How does an antibody grip a helical surface where acidic and basic side chains sit right beside greasy ones? It has to cover the hydrocarbon while leaving nearby charges either a partner or access to water. That is the problem posed by this VapC family toxin, from a type II toxin-antitoxin system of a Ktedonobacteraceae bacterium.

The target sequence: MNNIVVVDTSVVVKWIVTVSDSDIARALLAEWTNKNVRMLAPTLLVYEAVNSLYKYIRAGQMPLEDAELGLRKVIFPLVTLDNSKEPSFSLRTIALASQFHLPATYDAHYLALAEREGCELWTADT

The starting antibody variable domains: VH: EVQLVQSGAEVKKPGSSVKVSCKASGYTLGDYELHWVRQAPGQSLEWIGYIDPEEGSIDYNQKFKNRATLTVDNPTNTAYMELSSLRSEDTAFYYCVNDPAIETYWGQGTLVTVSS VL: DIQLTQSPSTLSASVGDRVTITCRASESSYEGTFTFLTWFQQKPGKAPKLLMYAMSIRGSGVPSRFSGSGSGTEFTLTISSLQPDDFATYYCQQESGYRWSFGQGTKVEVK

Predicted structure:
């Protein structure tokens, strides 16, 4: 049985920055890697993670070098990016966003991927 | 299979220079950072510097900044570390270390002995 | 540059013992930074081998008896039940701004 989880930006950024629940996020990362759980995300993660880390840099909470290290040594090596371009996936993403009355489709991409893989979506957002 | 194969042991006189080679196989050396580390016999590990061949970035431990030179020859997939103005305290094993994030690969080490 | 201090410098232990090695960093680059701490194992006459990275993630093929933890400036490597293959020297290493720092090493030897 494949152990797969879908992770979103709120989780993966907490691996790199130190905020109140980063200890929990890092413990999950260690558990997943040590148990060979595959961490999956849509390619949207790349853009969202880079933007989120940049916000920490602008706030003076992280130097550029540490954001680059976190992306190169932690996020990108450990997260598998799903590069599916199937129209049915995009249509399902829209349907999920509509079903849950989301203000945009960004979160729905993660939901659609978790649904397709039959696995949990892990997020630190509400 | 990833391997880093270094040149053989060298015996050098004080004041001379040494150039250690590190040939990569199983991947393209220029795609990743390469670090150099030394270890005097019975002593701890000491970082010398790194080179990023793709971006051309190089940085050194301040201790070696005026004596160490790191280069990469992409056509031969080989890195070099040159250390000049050798002294007896430079007697050590010299390692190249490729760090492509999750897996870290070390060369087998090159013993450089500096004696008169 | 960050200085790493390991303790103890030498540790005598028997097969089956629980072994704990501590690594302390002199400072971080700024408050609240993630510390990218790595542990290497080295046996006599051999190059170091990756053991743990990002504090607590085991390298490929590393047995589950090895674990790492830590926060702030203090980090630990634990071997839950020492095996004959584990008699070696252990180094912590920190990467910050593409620069590496090493601890002075902890030798684990037969009691």
């Amino acid at each position: 049985m494949n152990n797969i989880v879908v992770v979103d930006t709120s989780v993966v950024v907490k691996w790199i920055v130190t905020v109140s629940d980063s200890d929990i996020a890092r413990a999950l990362l260690a558990e997943w890697t040590n148990k060979n759980v595959r961490m999956l995300a849509p390619t949207l993660l790349v853009y969202e993670a880079v933007n989120s880390l940049y916000k920490y840099i602008r706030a003076g909470q992280m130097p550029l070098e540490d954001a680059e290290l976190g992306l190169r040594k932690v996020i990108f090596p450990l997260v598998t990016l799903d590069n599916s371009k199937e129209p049915s996936f995009s249509l399902r993403t829209i349907a999920l966003a509509s079903q849950f009355h989301l203000p945009a489709t960004y979160d729905a991409h993660y939901l659609a991927l978790a649904e397709r893989e039959g696995c949990e979506l892990w997020t630190a957002d509400t | 299979e990833v391997q880093l194969v270094q040149s053989g042991a060298e015996v050098k006189k004080p004041g001379s220079s040494v150039k250690v080679s590190c040939k990569a196989s199983g991947y393209t050396l220029g795609d990743y950072e390469l670090h150099w580390v030394r270890q005097a016999p019975g002593q701890s590990l000491e970082w010398i510097g790194y080179i990023d061949p793709e971006e051309g970035s190089i940085d050194y431990n301040q201790k070696f900044k005026n004596r160490a030179t790191l280069t990469v020859d992409n056509p031969t997939n080989t890195a070099y570390m040159e250390l000049s103005s050798l002294r007896s305290e430079d007697t050590a094993f010299y390692y190249c270390v490729n760090d492509p994030a999750i897996e870290t690969y070390w060369g087998q080490g090159t013993l450089v002995t500096v004696s008169s | 540059d960050i200085q790493l201090t390991q303790s103890p410098s030498t540790l005598s232990a028997s097969v089956g013992d629980r072994v704990t090695i501590t690594c302390r960093a002199s400072e971080s680059s700024y408050e609240g930074t993630f510390t990218f701490l790595t542990w290497f194992q080295q046996k006599p006459g051999k190059a170091p081998k990756l053991l743990m990275y990002a504090m607590s993630i085991r390298g490929s093929g590393v047995p589950s008896r090895f674990s790492g933890s830590g926060s702030g400036t203090e980090f630990t490597l634990t071997i839950s039940s020492l095996q004959p293959d584990d008699f070696a020297t252990y180094y912590c290493q920190q990467e910050s701004g593409y620069r590496w720092s090493f601890g002075q090493g902890t030798k684990v030897e037969v009691k």

Every structure and outcome here is computed, and none is measured at the bench. Numbering runs sequentially along each chain, rather than by an antibody convention. Each round modifies the template, meaning the best design so far.

In round 1, light-chain F36 in CDR-L1 rests against target L69, K73 and V74. What does F36→L do?

Prediction: The variant is expected to be a stronger binder and becomes the template. L36 touches only K73, but light-chain F34 now reaches target D66 and G70, with a backbone hydrogen bond to D66. The smaller side chain probably lets its aromatic neighbour settle against the helix.

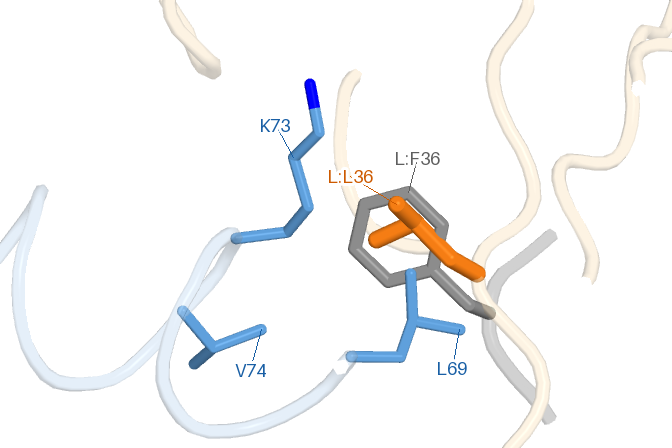
Light-chain F36→L beside target L69, K73 and V74, with the old side chain gray, the new one orange and target residues blue. Dashes in these pictures mark polar contacts in a single prediction; some don't hold up in repeat predictions, and the text doesn't count them.

Round 2 pairs heavy-chain D52→Y in CDR-H2 with light-chain S56→A in CDR-L2. The aspartate has no stable contact, and the serine only grazes target A30 and N34. How does the pair fare?

Prediction: A stronger binder is expected, so both substitutions carry forward. Y52 hydrogen-bonds to target E68, A56 makes a backbone hydrogen bond to N34, and the heavy chain gains contacts with R72. A long, neutral hydrogen-bond donor plausibly suits E68 better than another acid, though neither substitution is tested alone.

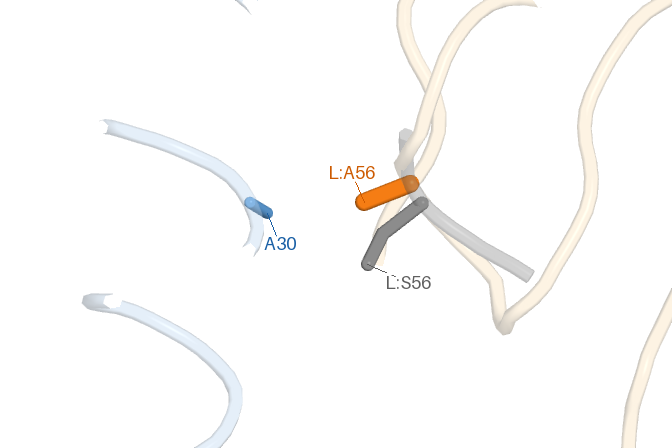
Light-chain S56→A beside target A30.

Light-chain T33 in CDR-L1 hydrogen-bonds to target T18, while light-chain framework Y53 brushes K73 and L78. What follows when round 3 makes T33→L and Y53→I?

Prediction: Expected binding is about the same, and the template stays. L33 keeps the backbone pairing with T18 and leans on target Y56 and Q61, while I53 meets K73. The added packing may simply offset lost hydrogen bonds.

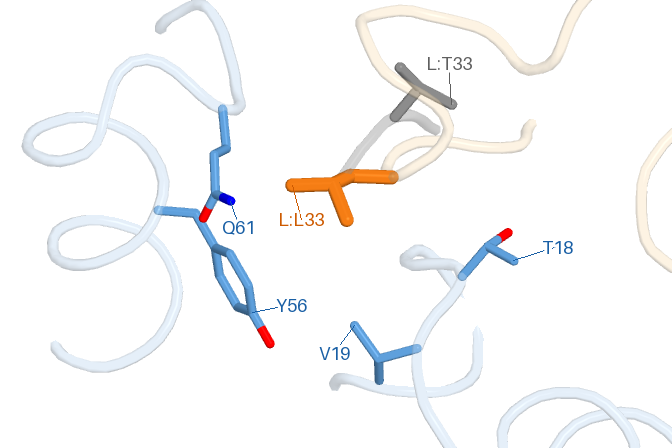
Light-chain T33→L with target T18, V19, Y56 and Q61.

Round 4 combines heavy-chain D99→E with light-chain E31→R, M55→E and E95→D. D99 in CDR-H3 and E95 in CDR-L3 both form salt bridges with target K73; D99 also has backbone hydrogen bonds to R72 and K73, and E95 touches L69. E31 skims T18 and Q61, and M55 has no lasting contact. What does rearranging these charges do?

Prediction: This design is expected to be a stronger binder, and all four substitutions enter the template. Both of those bridges to K73 disappear, but light-chain E55 forms one with target R26, and heavy-chain Y52 engages R72. Pairing with R26 is a plausible source of the gain, although the substitutions arrive together.

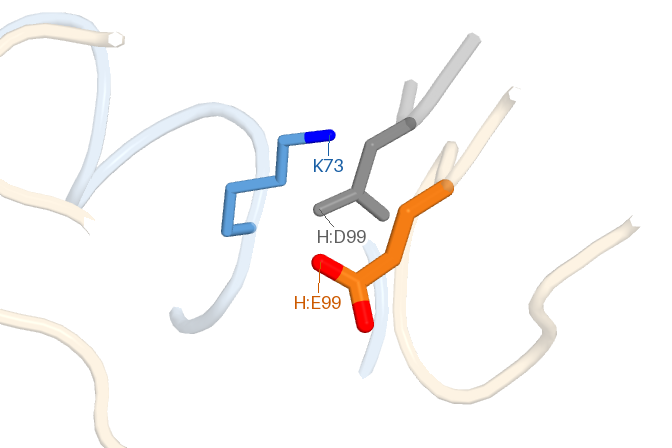
Heavy-chain D99→E beside target K73.

Round 5 makes light-chain T35→D, A56→G, D95→S and Y98→S. T35 lightly touches target R26, A56 bonds to N34, and D95 contacts L69. Y98 in CDR-L3 lies on E68 and L69 and hydrogen-bonds to E68 and R72. What happens to binding?

Prediction: Expect a far weaker binder; the template is unchanged. No reliable pose emerges, so there are no new contacts to read. Removing the tyrosine ring is one suspect among several.

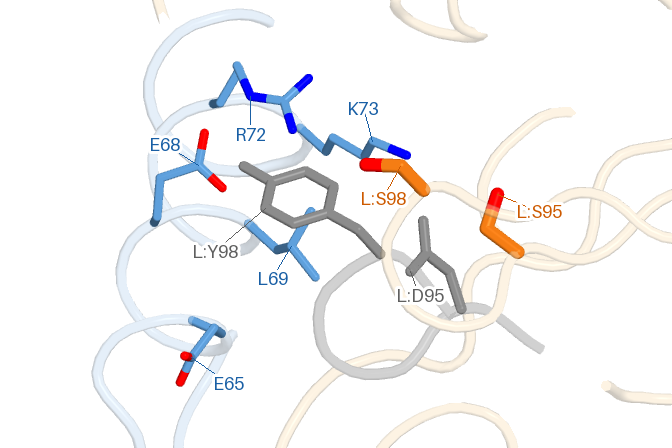
Light-chain Y98→S and D95→S with target E65, E68, L69, R72 and K73.

Heavy-chain E99 holds target K73 through a backbone hydrogen bond. In round 6, does E99→D alone matter?

Prediction: No real change in binding is expected, and E99 stays. Aspartate keeps the same bond, which probably cares little about side-chain length. This suggests that round 4 owed its gain to other substitutions.

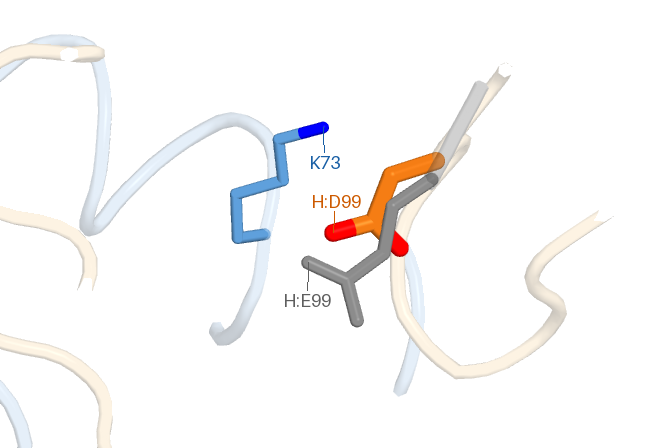
Heavy-chain E99→D beside target K73.

Round 7 tries light-chain A56→S and Y98→S, at the positions bonded to target N34 and spread across E68, L69 and R72, respectively. How do two serines compare?

Prediction: They are expected to give a far weaker binder and are dropped. S56 keeps the N34 bond. S98 still bonds to R72 but loses E68 and L69. Since earlier templates tolerated S56, the missing ring is the likelier cause: serine offers a hydroxyl without the broad surface that covers the helix.

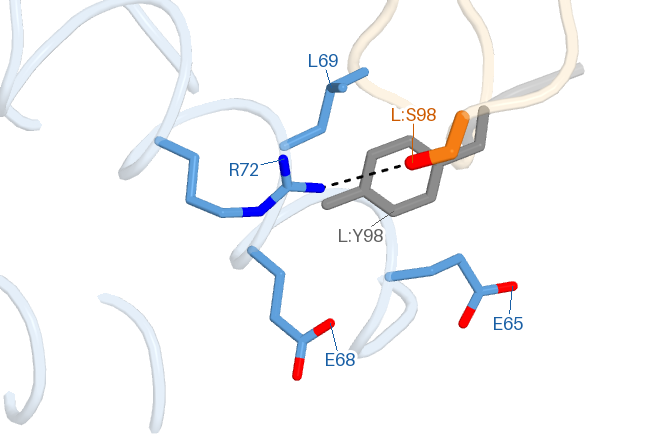
Light-chain Y98→S with target E65, E68, L69 and R72.

What about heavy-chain E99→D together with light-chain R31→E in round 8? E99 has its backbone bond to target K73, and R31 in CDR-L1 just reaches T18.

Prediction: The expected strength is essentially level, leaving the template in place. D99 retains the bond, and E31 grazes target Q61. Position 31 seems too peripheral for its charge to count.

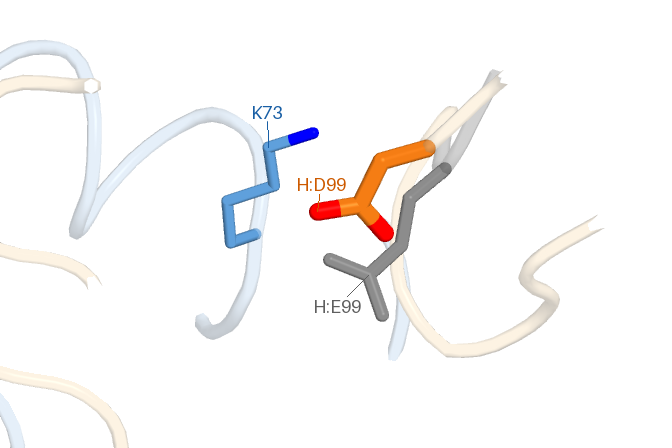
Heavy-chain E99→D next to target K73.

Round 9 introduces light-chain A54→P, A56→E, I57→V and G97→A. In CDR-L2, A54 skims target R26, A56 bonds to N34, and I57 sits against L29, A30 and T33. G97 in CDR-L3 makes a backbone hydrogen bond to D66. How does this set perform?

Prediction: A far weaker binder is expected, with no trustworthy pose, and the set is discarded. Proline or the loss of glycine could distort a loop, glutamate could crowd the helix, and valine offers less surface. These possibilities cannot be separated.

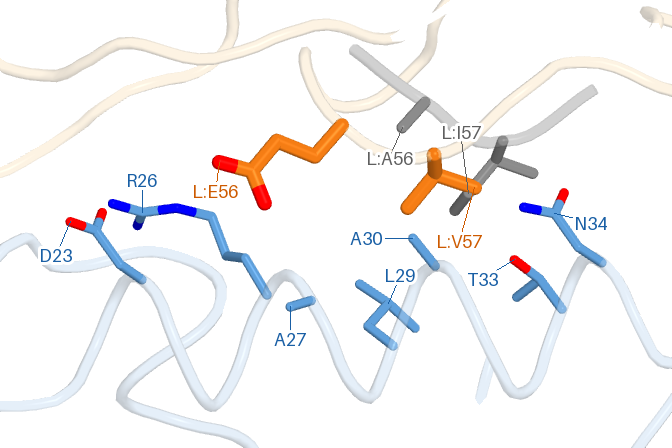
Light-chain I57→V and A56→E with target residues including R26, L29, A30, T33 and N34.

Round 10 takes light-chain R31, with its faint touch on target T18, and makes R31→E alone. Does reversing the charge register?

Prediction: The variant is expected to bind about as well as the template, which is retained. E31 only brushes Q61, again suggesting a side chain left mostly in water.

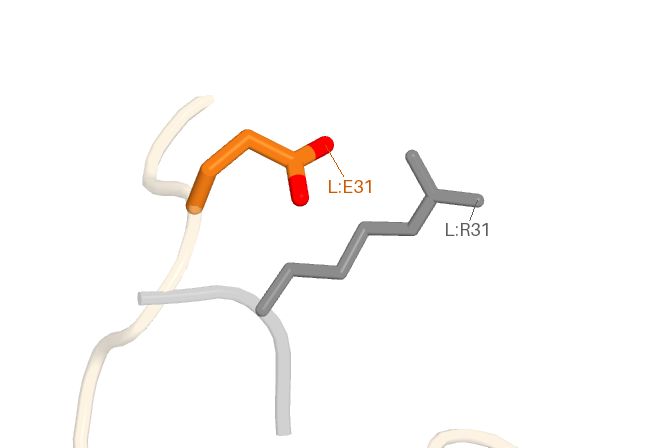
Light-chain R31→E, with no target residue near enough to draw.

Light-chain A56 bonds to target N34 through its backbone. What is the effect of A56→P in round 11?

Prediction: Proline is expected to make a weaker binder, so alanine remains. P56 presses on A30, but the N34 bond is gone, and light-chain F34 loses its hold on D66 and V74. Proline lacks an amide hydrogen and restricts the backbone, either of which could explain the loss.

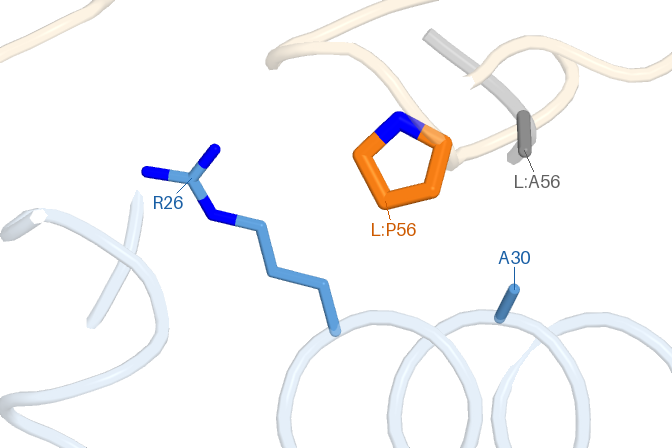
Light-chain A56→P with target R26 and A30.

Round 12 makes light-chain I57→L and R58→H. I57 covers target L29, A30 and T33, while R58 lies against N34 and bonds to it through the backbone. What comes of these replacements?

Prediction: The result is expected to be a weaker binder and is not kept. Both new residues keep the same partners, while the salt bridge to target R72 passes from heavy-chain E33 to heavy-chain E55. The contacts offer no clear explanation.

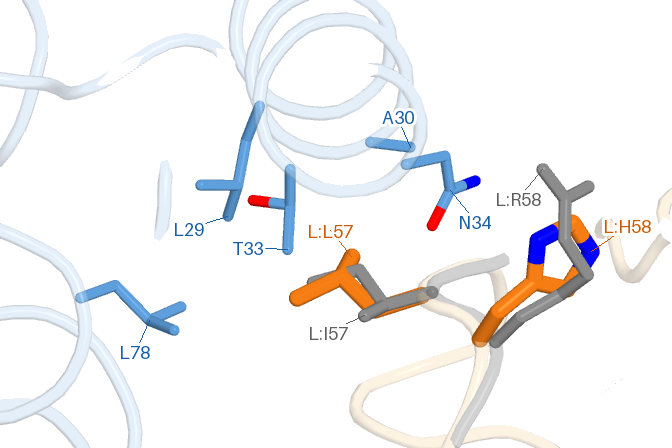
Light-chain I57→L and R58→H with target L29, A30, T33, N34 and L78.

Heavy-chain E55 in CDR-H2 sits near target E68, a like charge, and heavy-chain E99 has its backbone bond to K73. How do E55→L and E99→D fare in round 13?

Prediction: Binding is expected to stay much the same, and so does the template. L55 removes the acid pairing and D99 adds a salt bridge to K73, but light-chain Y98 loses its bond to R72 and I57 slips off L29. Gains and losses may cancel.

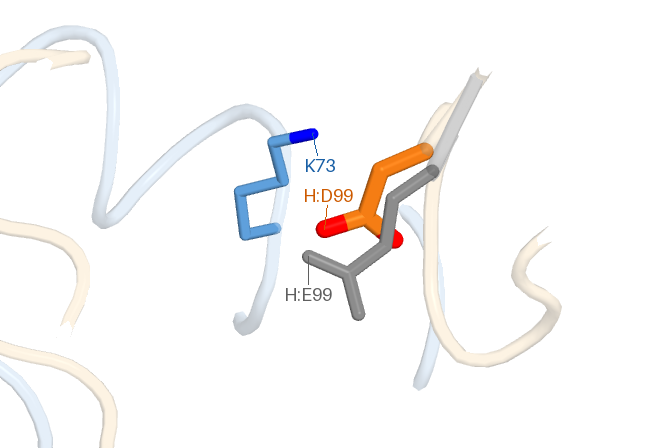
Heavy-chain E99→D with target K73.

Round 14 joins heavy-chain E55→L to light-chain R31→E and D95→E. The old residues respectively lie near target E68, graze T18 and touch L69. What does this combination give?

Prediction: It is expected to be a stronger binder and becomes the template. E95 keeps L69 and restores a salt bridge to K73, while L55 and E31 make little or no contact. Glutamate's extra reach may be what helps, since the other substitutions showed no benefit earlier, but it is never isolated.

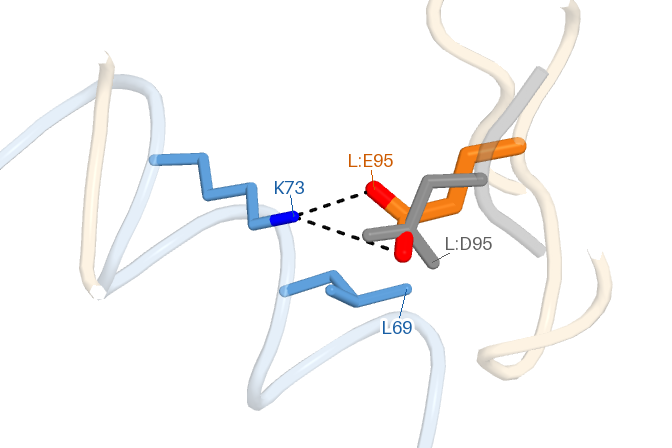
Light-chain D95→E with target L69 and K73.

This is the best design overall, predicted with a confident interface to be a far stronger binder than the start. It carries heavy-chain D52→Y, E55→L and D99→E, and light-chain F36→L, M55→E and S56→A.

Its sequence: VH: EVQLVQSGAEVKKPGSSVKVSCKASGYTLGDYELHWVRQAPGQSLEWIGYIYPELGSIDYNQKFKNRATLTVDNPTNTAYMELSSLRSEDTAFYYCVNEPAIETYWGQGTLVTVSS VL: DIQLTQSPSTLSASVGDRVTITCRASESSYEGTFTLLTWFQQKPGKAPKLLMYAEAIRGSGVPSRFSGSGSGTEFTLTISSLQPDDFATYYCQQESGYRWSFGQGTKVEVK

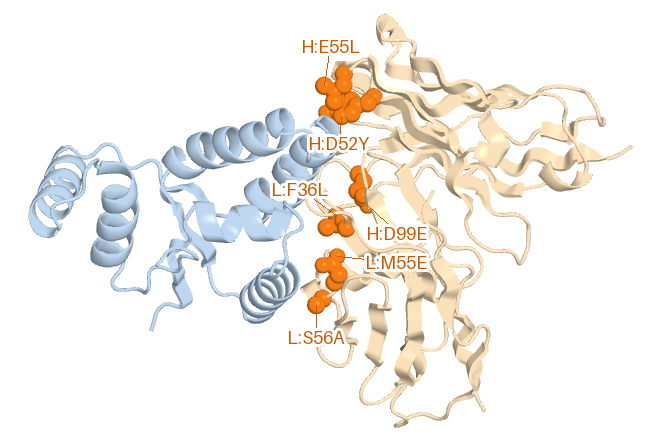
The whole final complex, with the target pale blue, the binder pale orange and side chains that differ from the start as orange spheres.

What, then, does this target want? The predictions favor acids around its basic residues: heavy-chain E33 at R72 and K73, heavy-chain position 99 (either acid) and light-chain E95 at K73, and light-chain E55 at R26. Near target E68 they favor tyrosines, at heavy-chain 52 and light-chain 98. Nonpolar cover comes from light-chain F34 over I16, L69 and V74, with leucine preferred to phenylalanine at neighbouring position 36; from light-chain I57 on L29, A30 and T33; and from heavy-chain A101 and I102 around P77 and L78. Backbone hydrogen bonds to target T18, N34 and D66 complete the interface.

The charge at light-chain 31 appears to matter little. The predictions argue against proline at light-chain 56, against replacing light-chain I57 and R58 together with leucine and histidine, and, on strong but indirect evidence, against shrinking light-chain Y98 to serine.